# Nanobody recognition of a NOG1 N-terminal helical domain-containing protein

The target is a NOG1 N-terminal helical domain-containing protein from Thermoplasmata.

Target sequence: MREGKRTAKNKNIIYGVDITKNFTPILVRDAMIQCFYEAHCNVLELARETFGRPPEKKFEKMKKSHVKELVQDIFVKIKADFNNPTKENLLLVLKNLQSFASIYRRPKIIKKHVSEIMILINKLN

Starting nanobody, numbered sequentially along the chain: QVQLVESGGGLVQAGGSLRLSCAASGFTVRRSYMAWYRQAPGKEREWVAAISGFNSIIKYADSVKGRFTISRDNAKNTVYLQMNSLKPEDTAVYYCYVSKEGEYWGQGTQVTVSA

Modelled complex:
């Protein structure tokens, strides 16, 4: 009974991660980056106000690399190894990203994306 | 082609100091995520210090906080790790790591701290 929004047609893929297989915290980190990039959150503007201005003022479109840079800033802020994240690190990073996005009036869109990432995090050991 | 070259390692007595350098070519260290890692024989590689790319947020592992300082010199395209009050437990190969579009590791520099 896979009649929820992930029926037989859905392939059980969340941001490139197959939830029916074993996956690593690194894959969840990268799914989180993809998630916030697809949400079209203005995370670069949020990071500018919180951490200073963006690298180049002529950025007119958010790139996935900009979300990666923000996630790396958060990993440093929480004293976590970006290259060896734990389940607990990923929860804190997600909470930080959600807090940034909510400040700029996108809480309903972010809640949906966060719930999908939480599925991935909850399946980690 | 991105290249990272660590230098500044060596043998030092406990209580001494060393300054590691990580010189980058093929990209700019400005706004790059930089971290130092170390690996002692028979142990897993451990994160030591990082400086974030966007806002240059700096943090250290608890074992080195107060003794080590990471810094970035954009003019020289180099990242440093100043290591003070060295202990035998700091003996390891130290690796520079950079992330921007890709991820890059140096080949490492040996630090040996004798009693």
């Amino acid at each position: 009974m896979r009649e929820g929004k992930r029926t037989a047609k859905n392939k059980n893929i969340i941001y490139g991660v197959d939830i029916t297989k074993n996956f690593t915290p690194i894959l969840v980190r990268d799914a989180m980056i993809q998630c916030f990039y697809e949400a079209h959150c203005n995370v670069l503007e949020l990071a500018r106000e919180t951490f200073g201005r963006p690298p180049e003022k002529k950025f007119e479109k958010m790139k996935k690399s900009h979300v990666k840079e923000l996630v790396q800033d958060i990993f440093v802020k929480i004293k976590a190894d970006f290259n060896n994240p734990t389940k607990e690190n990923l929860l804190l990073v997600l909470k930080n990203l959600q807090s940034f996005a909510s400040i700029y009036r996108r809480p309903k869109i972010i809640k949906k994306h966060v719930s999908e990432i939480m599925i991935l995090i909850n399946k980690l050991n | 082609q991105v290249q990272l070259v660590e230098s500044g390692g060596g043998l030092v007595q406990a209580g001494g100091s060393l300054r590691l350098s990580c010189a980058a070519s093929g990209f700019t260290v400005r706004r790059s995520y930089m971290a130092w890692y170390r690996q002692a024989p028979g142990k897993e590689r451990e994160w030591v210090a990082a400086i974030s790319g966007f806002n240059s947020i700096i943090k250290y592992a608890d074992s080195v906080k107060g003794r080590f300082t990471i810094s970035r010199d954009n003019a020289k395209n180099t990242v440093y790790l100043q290591m003070n009050s060295l202990k035998p437990e700091d003996t390891a190969v130290y690796y520079c790591y950079v992330s921007k579009e890709g991820e890059y590791w140096g080949q490492g520099t040996q630090v040996t701290v004798s009693a």

Every structure here is computed, and each effect on binding comes from a calculated interface score rather than an experiment.

## Y33->D + I57->L

The binder's Y33, in CDR1, rests against target Q72 and V76, while I57, in CDR2, meets target F51 and V76. The candidate is predicted to bind far worse, and the starting design remains the incumbent. No reliable complex emerges. Aspartate is probably a poor substitute for a ring beside valine, though leucine's different branching may also matter.

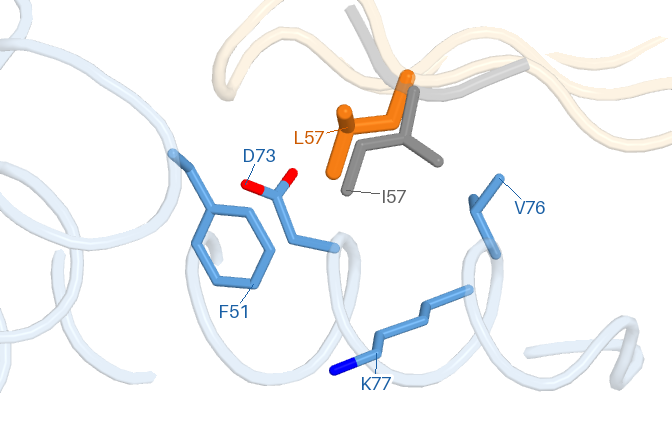
I57->L overlaid on the earlier pose near target F51 and V76, with the old side chain gray, the new one orange and target residues blue. In every panel, a dashed line is a polar contact in that particular model; the discussion ignores those that don't recur across predictions.

## R31->G + N55->F

R31 in CDR1 forms a salt bridge with target E69, and the backbone of N55 in CDR2 hydrogen-bonds to target D73. The modelled interaction gets stronger, and both replacements enter the incumbent.

G31 gives up the salt bridge but makes a backbone hydrogen bond to target K57. F55 lies against target A47, F51 and the R53–P55 loop segment, its backbone bonding to R53 and D73. The binder's G53 and F54 gain backbone bonds to target D73 and E56, respectively. Closer engagement of the target loop plausibly outweighs the lost charge pair.

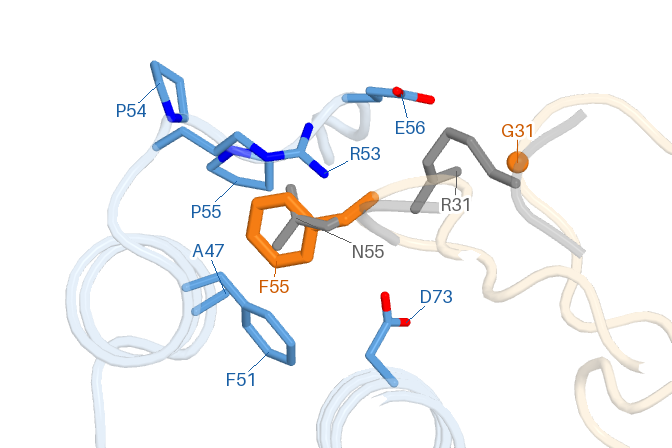
N55->F and R31->G with target A47, F51, R53, P55 and D73.

## S52->G + K59->L + Y97->F + S99->P

In CDR2, S52 hydrogen-bonds to target D73, and K59 lies against target V76 and K79. In CDR3, Y97 bonds to target N83, and S99 to target K68 and Q72. This candidate is expected to be a much weaker binder, with no dependable placement. Removing several hydroxyl groups at once may strip away too much polar recognition.

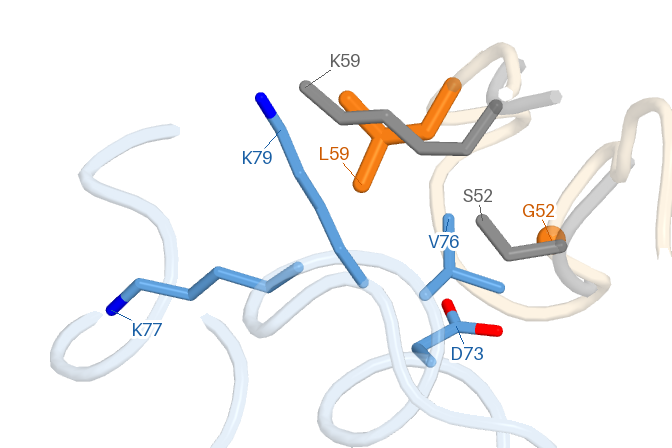
K59->L and S52->G near target D73, V76, K77 and K79.

## G31->N + S52->G + F54->I + F55->L

The binder's G31 bonds to target K57 and S52 to target D73. F54 nestles among target residues including V43, F59, E69 and L70, while F55 covers target A47, F51 and the adjoining loop. By the score, the result is greatly inferior.

N31 touches target K57 without the hydrogen bond, and G52 scarcely reaches D73. I54 and L55 keep their backbone bonds but cover less surface. These losses may add up, although none can be singled out.

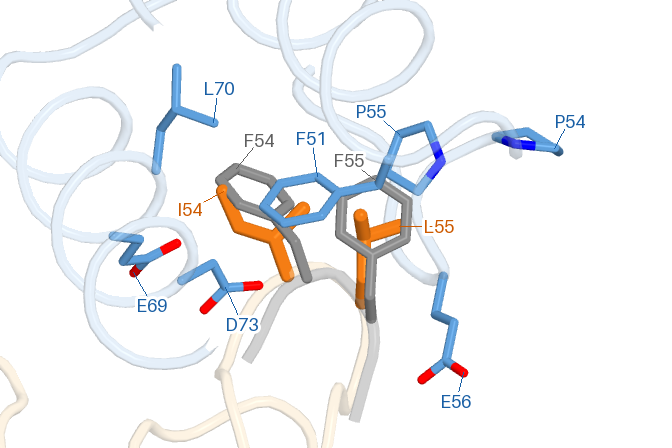
F54->I and F55->L among target F51, P55, E69, L70 and D73.

## S52->H + F54->Y + S56->L + K59->W

All these positions lie in CDR2: S52 bonds to target D73, F54 packs around target L70, S56 bonds to target E56, and K59 meets target V76 and K79. The modelled interaction becomes far weaker, and the placement is uncertain. Every replacement adds bulk, which could crowd this closely fitted loop.

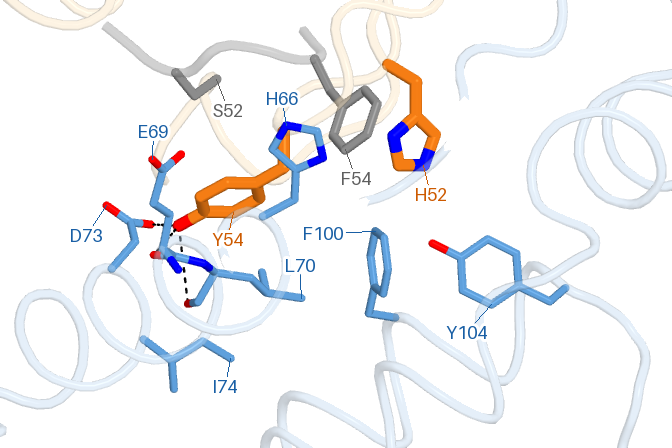
F54->Y and S52->H with target H66, E69, L70 and D73.

## S52->N + F54->Y

The binder's S52 offers a small hydroxyl to target D73, and F54 occupies a partly nonpolar site by target V43 and L70. Binding is predicted to be much worse, without a credible complex. Even modest enlargement may be awkward here, or tyrosine's hydroxyl may lack a partner.

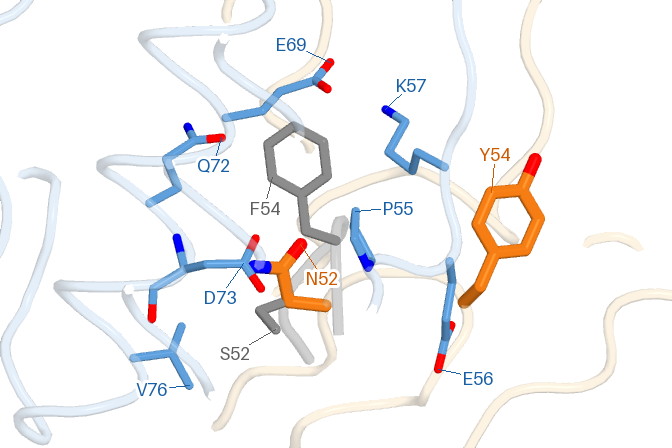
F54->Y and S52->N overlaid on the earlier pose near target E56, E69, D73 and V76.

## F54->I + E103->D

The binder's F54 spans the target's loop and the helix bearing L70, while E103 in CDR3 forms a salt bridge with target K68. The candidate is about equal by the score, so the incumbent stays.

I54 retains target E69, L70 and D73 but loses the backbone bond to E56. The shorter D103 only grazes target K68 and N83. Unless the effects offset each other, neither the ring nor the salt bridge seems essential.

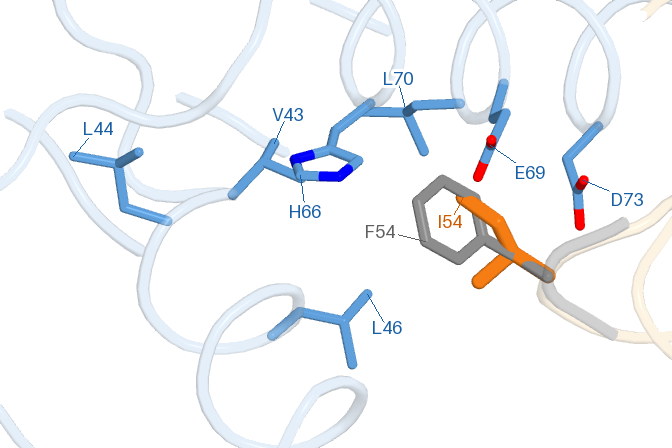
F54->I among target V43, L44, E69, L70 and D73.

## G31->Y + G53->S + F55->G + E103->D

The backbones of the binder's G31 and G53 bond to target K57 and D73, respectively. F55 covers target F51 and its neighbors, and E103 pairs with target K68. A much weaker binder is expected, and no trustworthy pose is found. Tyrosine may obstruct the close approach at 31, while glycine at 55 offers no side chain to pack.

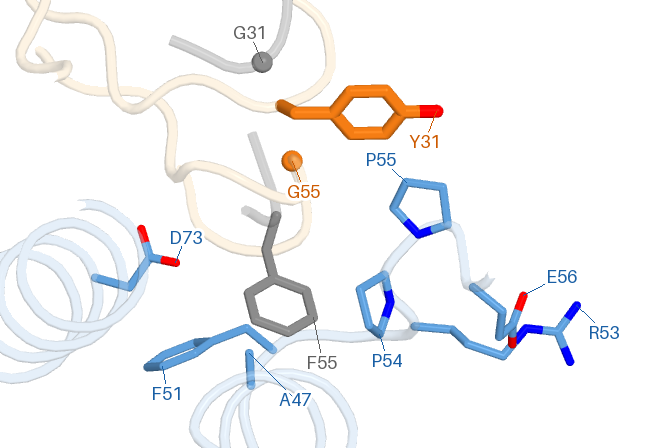
F55->G and G31->Y with target A47, F51, R53, P55 and D73.

## Y33->T + F54->W + F55->W + I57->L

The binder's Y33 and I57 share target V76, while F54 and F55 fit between the target's helices and its loop around P55. The candidate proves far inferior by the score and has no convincing placement. Adjacent tryptophans may overfill the site just as threonine withdraws cover from target V76.

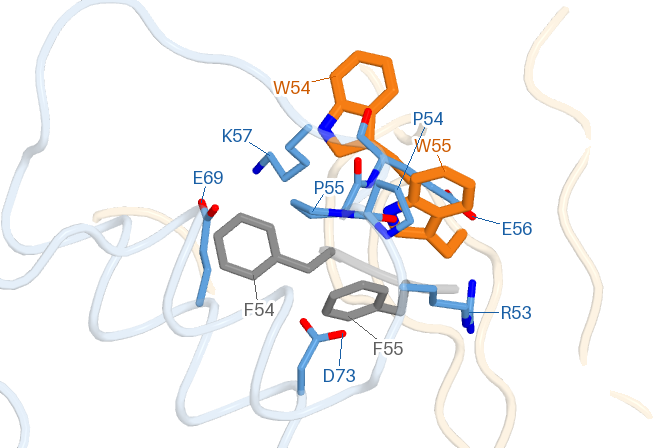
F55->W and F54->W overlaid on the earlier pose near target R53, P55, E56 and D73.

## Y33->L + A50->K

The binder's Y33 contacts target Q72 and V76, and A50 in CDR2 just brushes V76. The modelled interaction weakens sharply, leaving the pose unresolved. Leucine lacks tyrosine's flat face, and lysine would bring a long, charged chain against a nonpolar residue; either could be responsible.

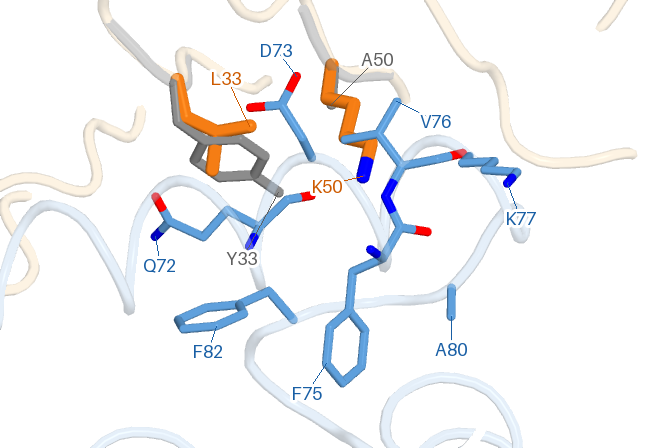
Y33->L and A50->K overlaid on the earlier pose near target Q72, D73 and V76.

## G31->L + S56->R + I57->A + S99->G

The binder's G31 hydrogen-bonds to target K57, S56 to target E56, and S99 to target K68 and Q72. I57 packs between target F51 and V76. This candidate is predicted to bind far worse and cannot be placed reliably. Arginine could in principle pair with target E56, but lost packing at 57 and the missing hydroxyl at 99 may dominate.

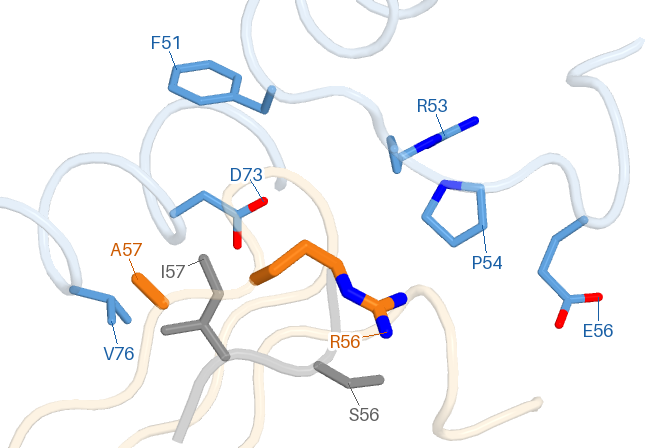
I57->A and S56->R with target F51, R53, E56 and V76.

## S52->G + G53->A + F54->I + S56->G

Within CDR2, S52 and the G53 backbone bond to target D73, F54 packs around target L70, and S56 bonds to target E56. The candidate is expected to be a stronger binder and becomes the incumbent.

G52 and G56 make only faint contact. A53 adds packing against target E69 and keeps the D73 bond. I54 meets target L44, P55, F59, E69 and L70, with backbone bonds to E56 and D73. The binder's F55 now also reaches target L44, and its framework R72 forms a salt bridge with target E56.

Smaller side chains may let the loop settle differently. G52 and I54 also appeared together in a much poorer candidate, so their value seems to depend on their neighbors.

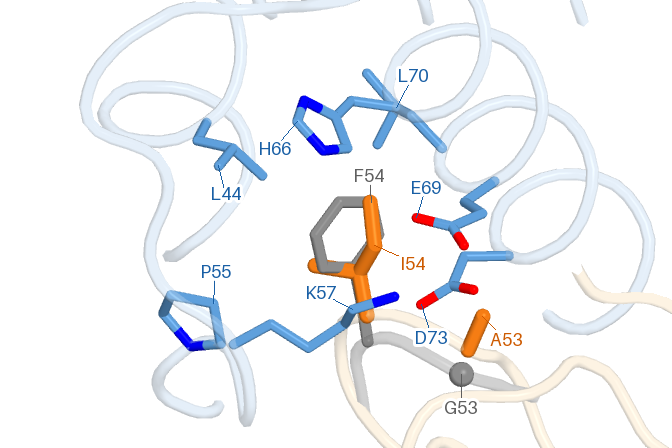
F54->I and G53->A among target L44, P55, E69, L70 and D73.

## I54->F + Y97->P

The binder's I54 sits by target L70 and bonds backbone to backbone with target E56. Y97 packs against and hydrogen-bonds to target N83. The modelled interaction gets much weaker.

F54 reaches target V43 and A47 but loses the E56 bond, and P97 has no persistent contact. The binder's R72 loses its salt bridge, although its K100 gains a backbone bond to target K68. Phenylalanine served in earlier incumbents, so proline is the likelier culprit, unless the remodelled CDR2 no longer suits a ring.

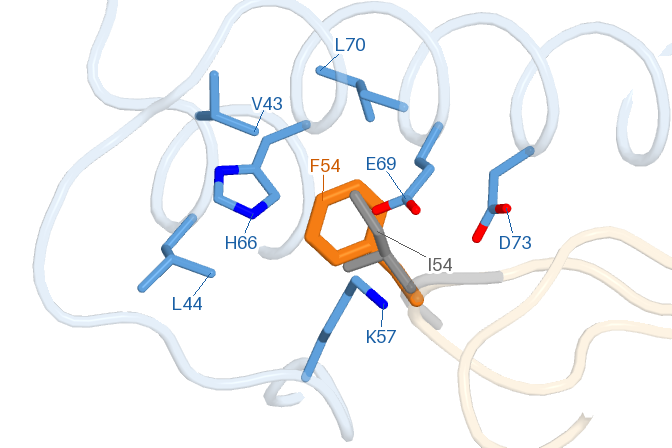
I54->F among target V43, L44, K57, L70 and D73.

## G31->E + Y33->L

In CDR1, the G31 backbone bonds to target K57, and Y33 lies on target Q72 and V76. Predicted binding is far worse, with no reliable complex. Glutamate might complement the target lysine, but any such benefit apparently fails to offset losing glycine's compactness, tyrosine's ring, or both.

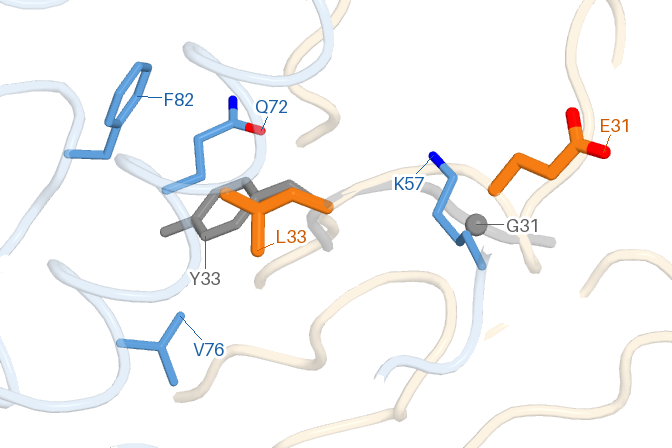
Y33->L and G31->E overlaid on the earlier pose near target K57, Q72 and V76.

## F55->T + E103->D

The binder's F55 covers a broad patch including target L44, A47, F51 and P55, while E103 pairs with target K68. The candidate is superior by the score, and both replacements are carried forward.

T55 keeps contact with target F51 and the backbone bonds to R53 and D73, and adds a side-chain hydrogen bond to D73. The binder's I57 also gains packing on target D73, whereas I54 loses target L44. D103 gives up its salt bridge. Since E103->D earlier belonged to a neutral pair, threonine's hydroxyl is the more plausible source of the gain, though it is not tested alone.

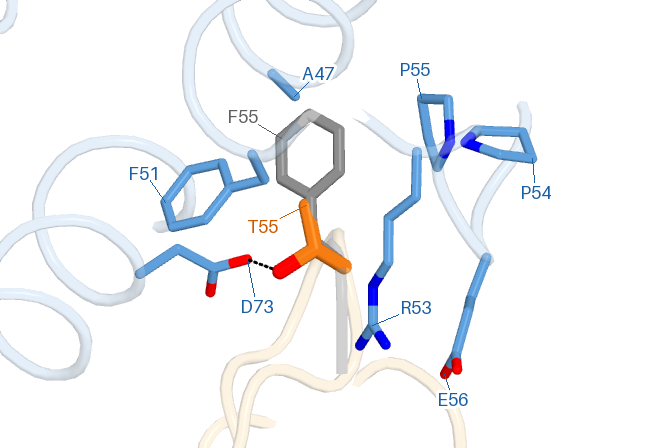
F55->T with target A47, F51, R53 and D73.

## K59->L + S99->A

The binder's K59 extends along target V76, K77 and K79, and S99 hydrogen-bonds to target K68 and Q72. The candidate is expected to be a far weaker binder. L59 preserves the packing, whereas A99 loses the hydrogen bonds and hardly touches either partner. This points toward the serine hydroxyl, without excluding a role for lysine's charge.

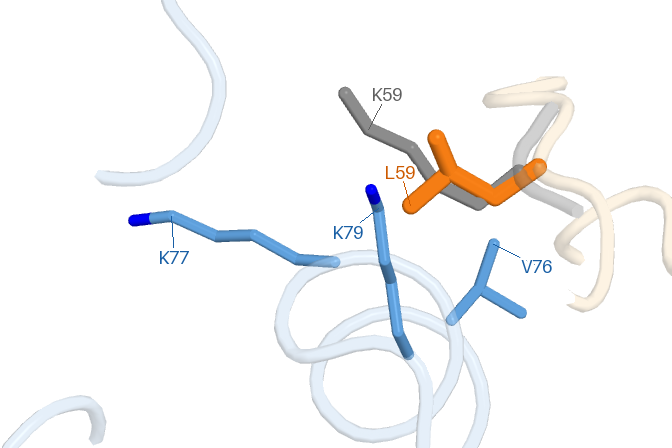
K59->L beside target V76, K77 and K79.

## R30->F + G56->R + S99->Y + D103->S

R30 in CDR1 bonds to the backbone of target E56, and S99 to target K68 and Q72. The binder's G56 and D103 only skim the target, near E56 and N83 respectively. The modelled interaction is greatly weakened, and its geometry is uncertain. Phenylalanine cannot supply arginine's hydrogen bond, and tyrosine probably holds its hydroxyl too far out to mimic serine.

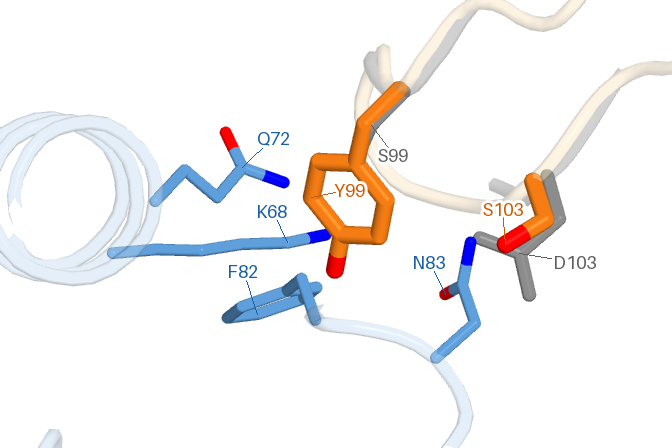
S99->Y and D103->S overlaid on the earlier pose near target K68, Q72, F82 and N83.

## I54->N + T55->K

The binder's I54 packs against target E69 and L70, while T55 touches target F51 and bonds to R53 and D73. This candidate is predicted to bind much worse, with no dependable pose, and the incumbent stands. Asparagine likely suits the leucine contact poorly, and lysine may be too long to reproduce threonine's bond.

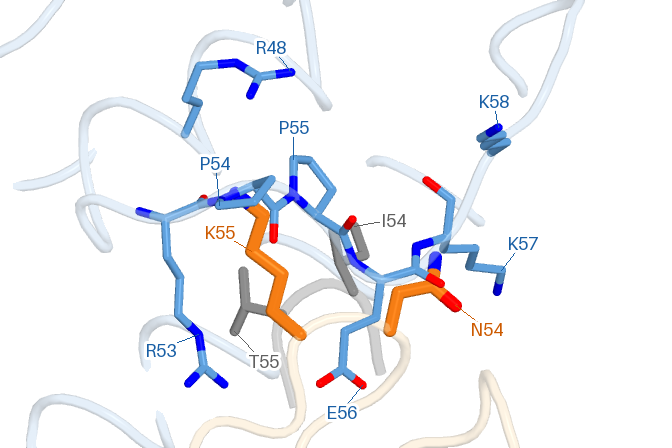
I54->N and T55->K overlaid on the earlier pose near target R48, R53, P55 and E56.

## The final design

The best design comes from the F55->T + E103->D candidate. Relative to the start it carries R31->G + S52->G + G53->A + F54->I + N55->T + S56->G + E103->D. It is predicted to bind far better, with a confidently modelled interface.

Final sequence: QVQLVESGGGLVQAGGSLRLSCAASGFTVRGSYMAWYRQAPGKEREWVAAIGAITGIIKYADSVKGRFTISRDNAKNTVYLQMNSLKPEDTAVYYCYVSKEGDYWGQGTQVTVSA

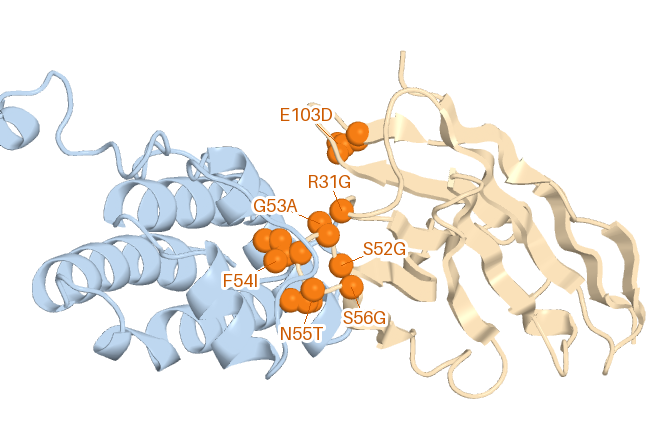
The final complex, with the target pale blue, the binder pale orange and side chains that differ from the start as orange spheres.

## What the predictions favor

The predictions favor a compact CDR2 whose backbone at 53–55 bonds to target D73 and to the loop residues R53 and E56. The best combination has glycine at 52 and 56, alanine at 53, isoleucine at 54 against target L70, and threonine at 55 bonding to D73. Phenylalanine also works at 54 and 55 in some settings. The binder's R30, G31 and R72 complete the hold on the target loop.

Around target V76, the favored binder keeps aromatic Y33, small A50, branched I57 and long K59. Its S99 supplies a short hydroxyl for target K68 and Q72, and Y97 bonds to target N83. The unchanged framework residues Y37, W47 and D62 engage the target's K79–N83 stretch.

Salt bridges from binder positions 31 and 103 appear dispensable. The predictions discourage enlarging G31, crowding CDR2, making position 54 polar, and replacing Y33, I57, K59, Y97 or S99. Every candidate combines replacements, so these preferences are inferences about residues acting together.